Biochemist: Two sequences to begin with.
The target, a bacterial GNAT-family acetyltransferase, possibly one domain of it: MKARRRVRITWLEMREPGWLRPARGRAPAVRRMREPVPEFARFLYETVGGPWLWYERRGWSDAAWAARLADPGVELWVACRGGSPVGYFELERCAGEVQMVHFGLLPRFIGRGWGGPLLARAVQIAWRGQVRRVWLHTCSLDHPAALANYLARGFRIVREESRTVLLPLPVTPGRSADSPASG
The starting binder, a 73-residue minibinder: DEEARRRVRRMPLPELIVLLRRAGRSMPGGLKAFFRLDEEDRNRVLDRVRELFVREGRFPTDEELRRIIAEVR

Predicted starting complex, target first:
């Protein structure tokens, strides 16, 4: 069952790598998924995005996930600690611009102070190469601290809009601490 | 080619994006605008691109892609 929900969508950008502000603490180590594993990408998406009602990819087949992972402009990065996946982010590159499509921690690792450092690391990676803009959007259904984390890392708001979206029920906002992703 | 049309009809949307990137030299402005869309609007545009390919066997021109994007919002 789905319900219509009014959400606020905020669009943010960074136009120079020098806008990046560091966070306190050390980021979990990150590695790029170079060998595509559709099952693992789905697991990361569903587990990280589930509390925030990420819905757009829930019906994807393994072939759809494989095609996304094979896209030369797409990078999926896994944050790890002690051999365990603790979070991930996905970048999409086109024409000198990079979108942070997804970013977040697995729910059990929210609240350990890793969201800020991981976001700073993701932004550093996004700026690699000939990049003139890094951008993202986040919505009011994401973790309440998500927008604050993006602003604290140096992103600036470029616009906000309201939309009505169809979402599955029930909606369960996350418990606070580190920001999870926008998606 | 009828085989290509059948493949595109069944193709997952992320795979259609890969094909659109390969065709992107002919629609550089449209492709740039496409990648600035959120995923929901992007998917609506991709459905229109698929429909055109199935009907006419071609990708849109730069102007056509920009028009499709404007219509989807």
């Amino acid at each position: 069952m789905k319900a219509r929900r009014r959400v606020r969508i905020t669009w943010l950008e960074m136009r120079e790598p020098g806008w990046l502000r560091p966070a306190r603490g050390r980021a979990p180590a990150v590695r790029r998924m170079r060998e595509p594993v559709p099952e693992f990408a789905r697991f990361l998406y569903e587990t990280v995005g589930g509390p925030w009602l990420w819905y757009e990819r829930r019906g994807w087949s393994d072939a759809a996930w494989a095609a996304r992972l094979a896209d030369p402009g797409v990078e999926l990065w896994v944050a790890c600690r002690g051999g365990s996946p603790v979070g991930y982010f996905e970048l999409e590159r086109c024409a000198g611009e990079v979108q942070m499509v997804h970013f977040g921690l697995l729910p059990r690792f929210i609240g350990r102070g890793w969201g800020g450092p991981l976001l700073a690391r993701a932004v550093q990676i996004a700026w690699r190469g000939q990049v003139r803009r890094v951008w993202l959007h986040t919505c009011s259904l994401d973790h309440p601290a998500a927008l604050a984390n993006y602003l604290a890392r140096g992103f600036r708001i470029v616009r906000e809009e309201s939309r009505t979206v169809l979402l599955p029920l029930p909606v369960t906002p996350g418990r606070s601490a580190d920001s999870p992703a926008s998606g | 080619d009828e085989e290509a049309r059948r493949r595109v009809r069944r193709m997952p949307l992320p795979e259609l994006i890969v094909l659109l990137r390969r065709a992107g030299r002919s629609m550089p402005g449209g492709l740039k605008a496409f990648f600035r869309l959120d995923e929901e609007d992007r998917n609506r545009v991709l459905d229109r691109v698929r429909e055109l390919f199935v009907r006419e066997g071609r990708f849109p021109t730069d102007e056509e892609l920009r028009r499709i994007i404007a219509e989807v919002r």
What does the site look like?

Structural biologist: It is mixed. One target helix offers small Ala63, Ala64 and Ala67, plus Arg68. The strands carry charge, with Glu92, Glu97, Arg133 and Arg163, and the loops add Trp60, Asp71 and Arg132. On the binder, Pro12, Pro14 and Val18 meet the helix side, Phe35 sits against Glu92 and Cys94, and several charged residues pair with the target. The structures, like every effect on binding discussed here, are computed, with no experiment behind them.

Biochemist: Take Pro14Trp + Glu39Asp. Binder Pro14, on helix 2, lies against the target's Trp60, Ala64, Ala67 and Arg68. Glu39, on helix 4, pairs with Arg57 but also sits near Glu56. What happens?

Structural biologist: Predicted binding is far weaker, so the starting design remains the incumbent. The model no longer settles on a placement for the binder, so there are no new contacts to trust. Tryptophan may simply be too large beside those alanines, but the shorter acid at 39 changed too, and the two can't be separated.

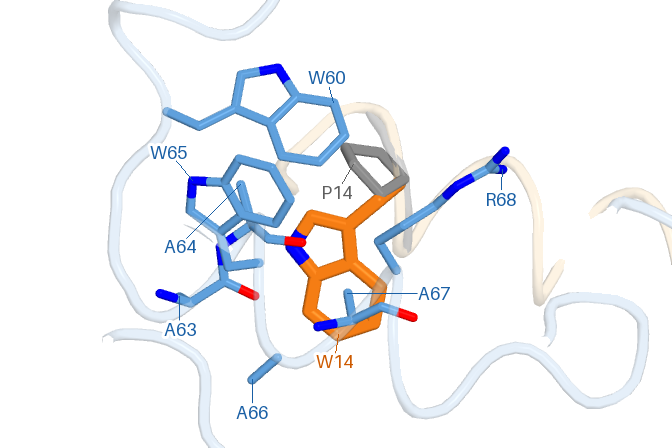
Pro14Trp laid onto the earlier design's pose, with the old side chain gray, the new one orange and target residues including Trp60, Ala64, Ala67 and Arg68 blue. Throughout, dashed lines are the polar contacts of just the one model drawn; the text follows the consensus of the predictions, so the two can differ.

Biochemist: Next, Arg22Lys + Glu40Ala. Arg22, on helix 2, has no steady contact with the target. Glu40, on helix 4, hydrogen-bonds to the target's Tyr55, has a backbone hydrogen bond to Glu56, and holds its negative charge close to that same glutamate.

Structural biologist: This variant is predicted to bind more strongly and becomes the incumbent. Ala40 only grazes Glu56, and Lys22 still makes no steady contact. Removing a negative charge from beside Glu56 probably helps more than the lost hydrogen bonds cost, though the Arg22Lys swap came along with it.

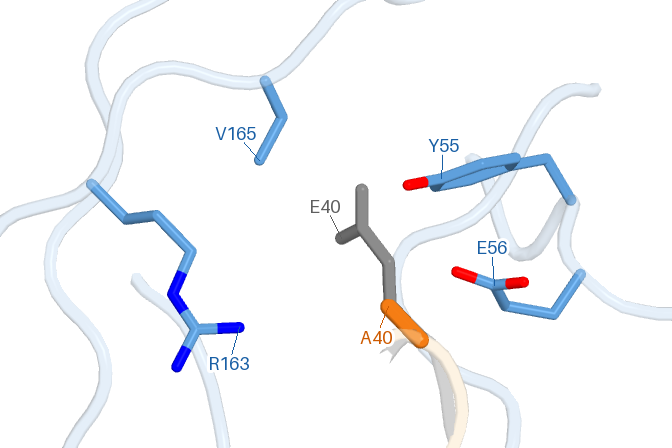
Glu40Ala, with the target's Tyr55, Glu56, Arg163 and Val165.

Biochemist: Now Lys32Glu + Arg42Lys. Lys32, on helix 3, sits near the target's Arg132, like charge by like. Arg42, on helix 4, pairs with Glu92 but is also close to Arg68.

Structural biologist: The prediction drops sharply, and the incumbent stays. Yet Lys42 keeps the salt bridge with Glu92 and gains a hydrogen bond to Gln99, while Glu32 rests against Ala95. Binder Arg21 loses its packing against Asp71. These contacts don't account for so large a loss.

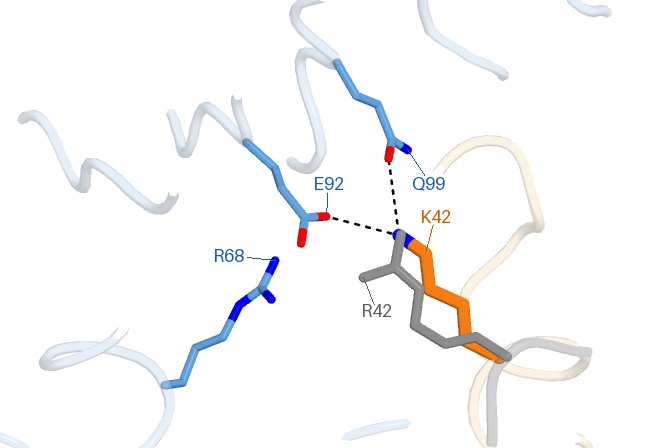
Arg42Lys, with the target's Arg68, Glu92 and Gln99.

Biochemist: Phe35Arg + Ala40Asp, then. Phe35, on helix 3, covers the target's Glu92 and Cys94, and Ala40 just grazes Glu56.

Structural biologist: Much weaker predicted binding, and nothing is carried forward. The binder has no dependable placement. Arginine gives up the aromatic surface at 35, and Asp40 puts a negative charge back near Glu56. Either could contribute.

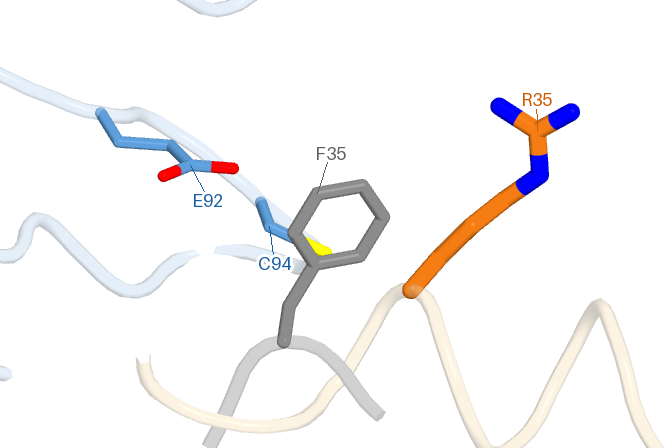
Phe35Arg, with the target's Glu92 and Cys94.

Biochemist: What if position 35 stays greasy? Phe35Leu + Ala40Glu removes the ring over Glu92 and Cys94 and restores the starting residue at 40.

Structural biologist: That too is far weaker by prediction, with the binding pose again unresolved, so the incumbent holds. Glu40 was tolerated in the starting design, which points suspicion at Leu35. Leucine is hydrophobic but has no aromatic ring, so the ring itself may matter here.

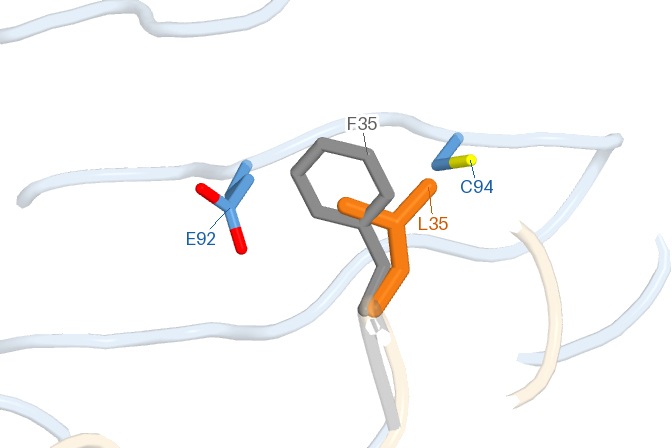
Phe35Leu laid onto the earlier design's pose, with the target's Glu92 and Cys94.

Biochemist: Consider Pro14Asp + Phe35Arg. Pro14 still lies against Trp60, Ala64, Ala67 and Arg68 of the target, and Phe35 against Glu92 and Cys94.

Structural biologist: A large loss in predicted binding; the incumbent is unchanged. No reliable pose emerges. Both swaps replace a nonpolar contact with a charged side chain, which likely suits neither spot, but the pair doesn't show which one does more harm.

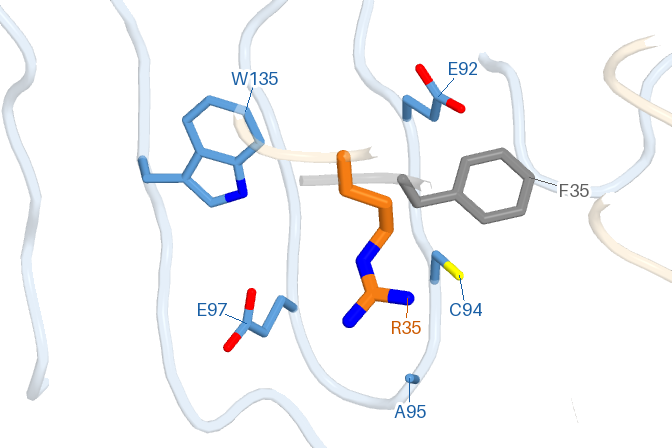
Phe35Arg, with the target's Glu92, Cys94, Ala95, Glu97 and Trp135.

Biochemist: And Val18Phe + Arg42Ile? Val18, on helix 2, touches the target's Asp71. Arg42 has its salt bridge with Glu92 and its uneasy neighbor Arg68.

Structural biologist: The incumbent survives this one as well, since the variant's predicted binding is far weaker and its placement uncertain. Isoleucine cannot pair with Glu92, which is a plausible reason. The bulkier Phe18 may share the blame.

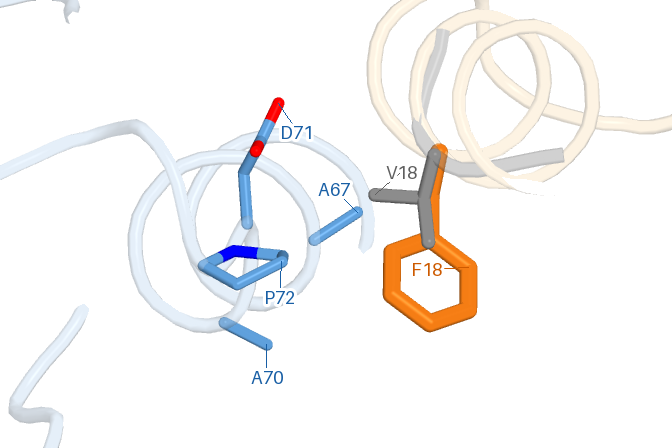
Val18Phe laid onto the earlier design's pose, with the target's Ala67, Ala70, Asp71 and Pro72.

Biochemist: Three swaps now: Glu15Gln + Lys32Arg + Asp38Asn. Glu15 grazes the target's Ala67, and Lys32 is near Arg132. Asp38, in a loop, packs on Trp11 and His137 and pairs with Arg163, though Glu161 is close.

Structural biologist: Predicted binding is weaker, though this time the pose holds. The incumbent stays. Asn38 makes only slight contact with Trp11, His137 and Arg163. Gln15 behaves like Glu15, and Arg32 reaches Ala95 while remaining near Arg132. The likeliest cause is the lost charge at 38, since neutral asparagine can't form a salt bridge with Arg163.

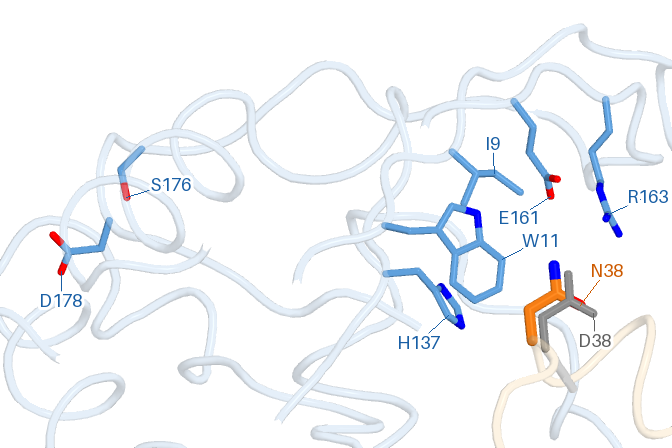
Asp38Asn, with target residues including Trp11, His137, Glu161 and Arg163.

Biochemist: Another triple: Pro12Lys + Glu39Lys + Asn43Ser. Pro12, in a loop, packs against the target's Ala63 and Ala64. Glu39 pairs with Arg57, and Asn43 brushes Glu56.

Structural biologist: The predicted effect is a steep loss, with no trustworthy pose, and the incumbent remains. Lys39 would set a positive charge facing Arg57 in place of an attractive pair. That is a reasonable suspect, but Lys12 also puts charge against two alanines, so the cause stays open.

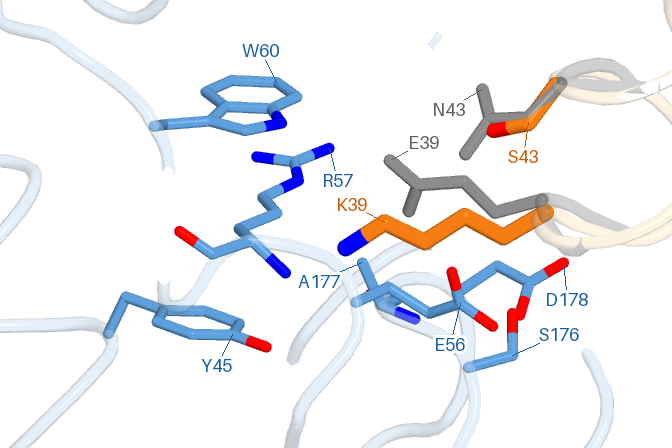
Glu39Lys and Asn43Ser laid onto the earlier design's pose, with target residues including Glu56, Arg57 and Trp60.

Biochemist: Ile17Thr + Arg48Glu looks quieter. Ile17, on helix 2, only brushes the target's Arg68 and Asp71, and Arg48, on helix 4, has no steady contact.

Structural biologist: Predicted binding is stronger, and this variant becomes the incumbent. Thr17 still brushes Asp71 but not Arg68, Glu48 touches nothing steadily, and Arg21 loses some packing on Asp71. Nothing in the contacts explains the gain.

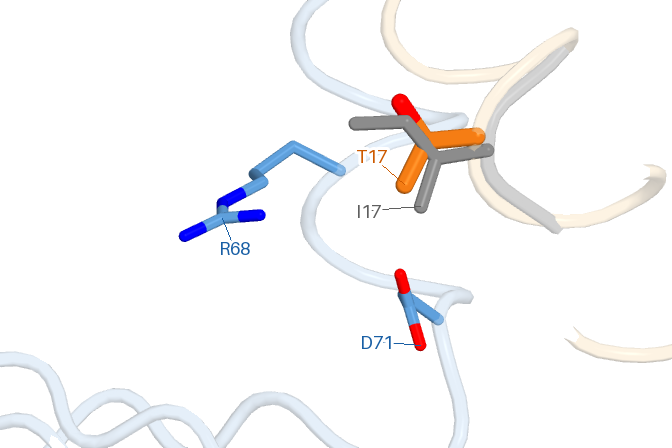
Ile17Thr, with the target's Arg68 and Asp71.

Biochemist: Then Pro12Thr + Lys32Glu, from that new incumbent. Pro12 sits on Ala63 and Ala64, and Lys32 is close to Arg132.

Structural biologist: Predicted binding is about level, so the incumbent is kept. Thr12 holds Ala64 but lets go of Ala63. Glu32 packs on Ala95 and pairs with Arg132, as opposite charges should. Binder Glu15 and Arg21 also gain packing, on Ala67 and Pro72. Perhaps gains and losses cancel.

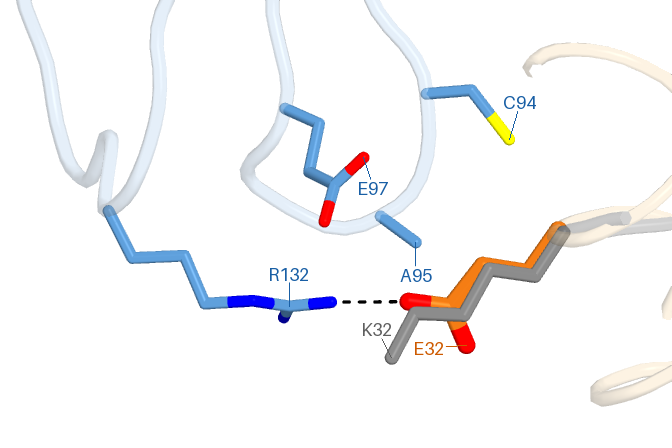
Lys32Glu, with the target's Cys94, Ala95, Glu97 and Arg132.

Biochemist: Arg9Ala + Lys32Glu + Arg42Lys brings back an earlier pair. Arg9, on helix 1, has no steady contact, Lys32 is near Arg132, and Arg42 pairs with Glu92.

Structural biologist: By prediction, this binds far more weakly than the incumbent, which stays. Lys42 keeps its salt bridge with Glu92, but Glu32 merely grazes Ala95 and forms no pair with Arg132. Elsewhere, Pro12 loses Ala63, Val18 loses Asp71, and Arg21 loses its hydrogen bond to the backbone of Arg93. Those losses fit the drop, but don't say which swap causes them.

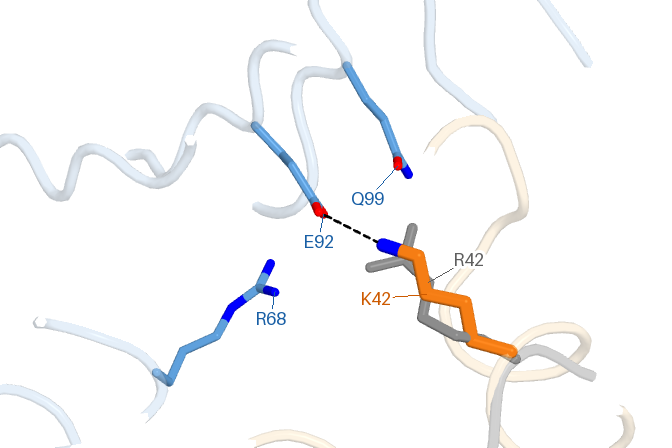
Arg42Lys, with the target's Arg68, Glu92 and Gln99.

Biochemist: Same pair, different partner: Asp1Ser + Lys32Glu + Arg42Lys. Asp1, at the start of the chain, touches nothing steadily. The contacts at 32 and 42 are as before.

Structural biologist: Weaker predicted binding, though not drastically so, and the incumbent is retained. Lys42 pairs with Glu92 and hydrogen-bonds to Gln99. Glu32 pairs with Arg132, but also sits near Glu97, and that repulsion may offset the benefit.

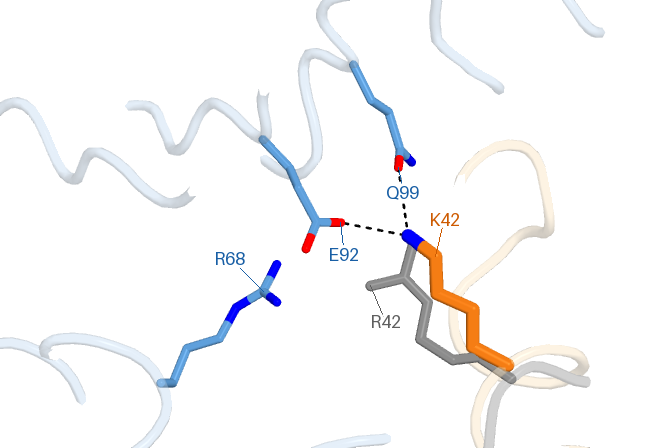
Arg42Lys, with the target's Arg68, Glu92 and Gln99.

Biochemist: Asp1Ser + Arg42Lys + Ile69Val leaves Lys32 alone. Ile69, on helix 5, has no steady contact with the target, and neither does Asp1. Arg42 pairs with Glu92 near Arg68.

Structural biologist: Here the prediction improves, and the variant becomes the incumbent. Lys42 holds Glu92, adds a hydrogen bond to Gln99, and is no longer crowded against Arg68. That may be the benefit, though Ser1 and Val69, both still without steady contacts, can't be ruled out.

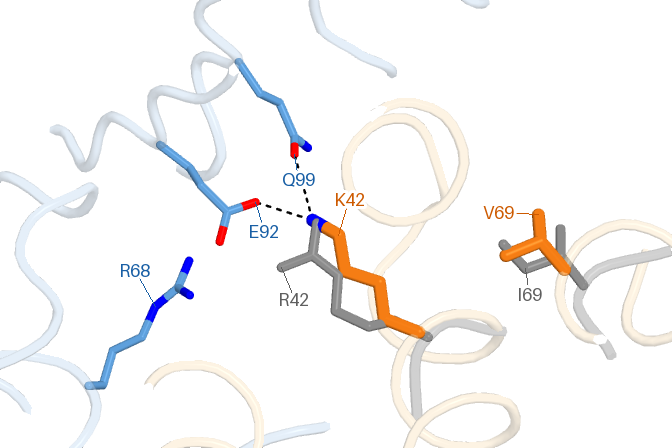
Arg42Lys and Ile69Val, with the target's Arg68, Glu92 and Gln99.

Biochemist: On that background, Val18Tyr + Asp41Gln + Lys42Phe. Val18 packs on Asp71, Asp41 brushes Arg163, and Lys42 holds Glu92 and Gln99.

Structural biologist: Predicted binding is far weaker, the pose is lost, and the incumbent stands. Phenylalanine can't make Lys42's salt bridge with Glu92, a likely part of the problem, but all three positions changed.

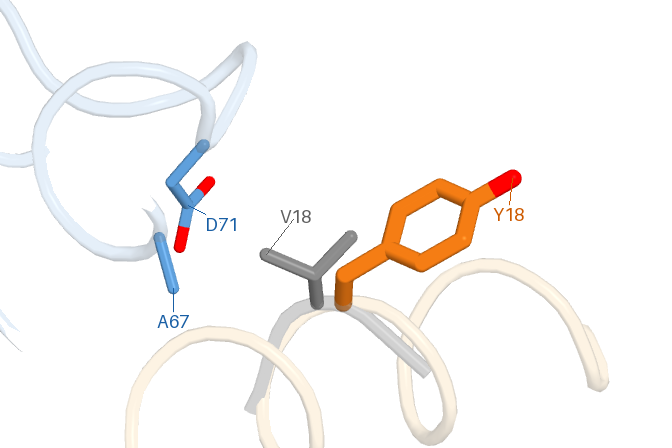
Val18Tyr laid onto the earlier design's pose, with the target's Ala67 and Asp71.

Biochemist: Arg21Ser + Arg36Trp. Arg21, on helix 2, pairs with the target's Asp71 and hydrogen-bonds to the backbone of Arg93. Arg36, on helix 3, pairs with Glu97, with Arg132 and Arg133 nearby.

Structural biologist: Again a large predicted loss without a dependable pose, so the incumbent is untouched. Neither serine nor tryptophan carries a charge, so both salt bridges would go. How the damage divides between them is unknown.

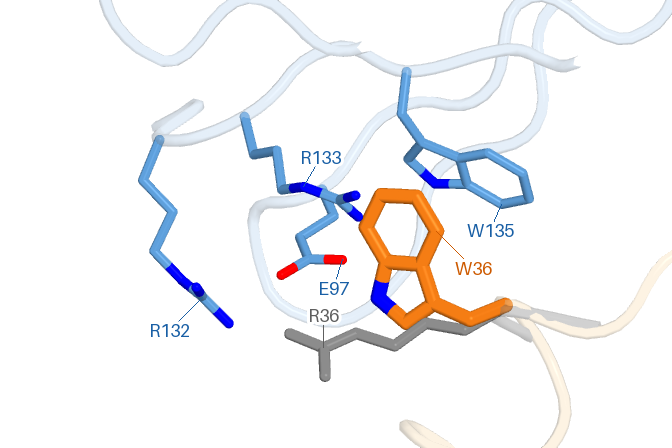
Arg36Trp laid onto the earlier design's pose, with the target's Glu97, Arg132, Arg133 and Trp135.

Biochemist: So which design finishes on top?

Structural biologist: The Asp1Ser + Arg42Lys + Ile69Val variant, which also carries Arg22Lys, Glu40Ala, Ile17Thr and Arg48Glu. Its predicted binding is far stronger than the starting design's, and its modelled interface is confident.
The final binder: SEEARRRVRRMPLPELTVLLRKAGRSMPGGLKAFFRLDEADKNRVLDEVRELFVREGRFPTDEELRRIVAEVR

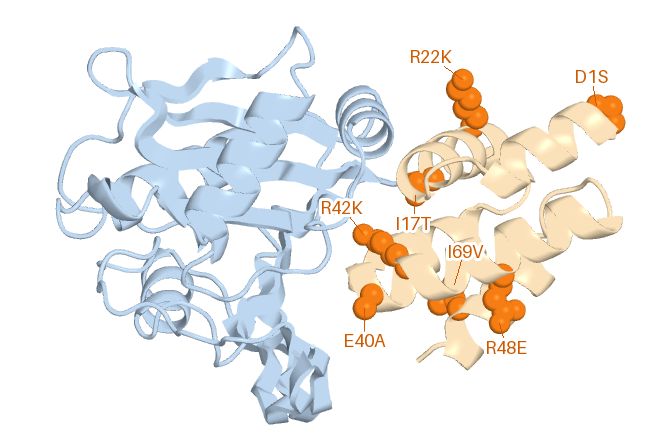
The whole final complex, with the target pale blue, the binder pale orange and the side chains that differ from the start shown as orange spheres.

Biochemist: What, then, does this target want from a binder?

Structural biologist: The predictions favor a compact, nonpolar contact on the alanine helix, with proline at 14 and valine at 18. Larger or charged replacements there always came with a large loss, though never on their own. Position 12 looks more forgiving: threonine was roughly neutral alongside Lys32Glu, while lysine appeared only in a failed triple. At 35 they favor phenylalanine, since both arginine and leucine fared badly.

Around that core, charges should match. Position 42 wants a positive charge for Glu92, and lysine serves well, while the variants with isoleucine or phenylalanine there failed. Arg21 for Asp71 and Arg36 for Glu97 look worth keeping, though they were only tested together. Acids at 38 and 39 suit Arg163 and Arg57, and at 39 even the shorter aspartate appeared only in a losing pair.

Biochemist: And what to avoid?

Structural biologist: Negative charge at 40, beside Glu56, seems best left out. Lys32Glu looks tempting because of Arg132, but it never produced a gain, and each time it joined Arg42Lys the prediction fell. Finally, the swaps at 1, 17, 22, 48 and 69 barely involve the target, if at all. They came within improving variants, but their individual worth remains unknown.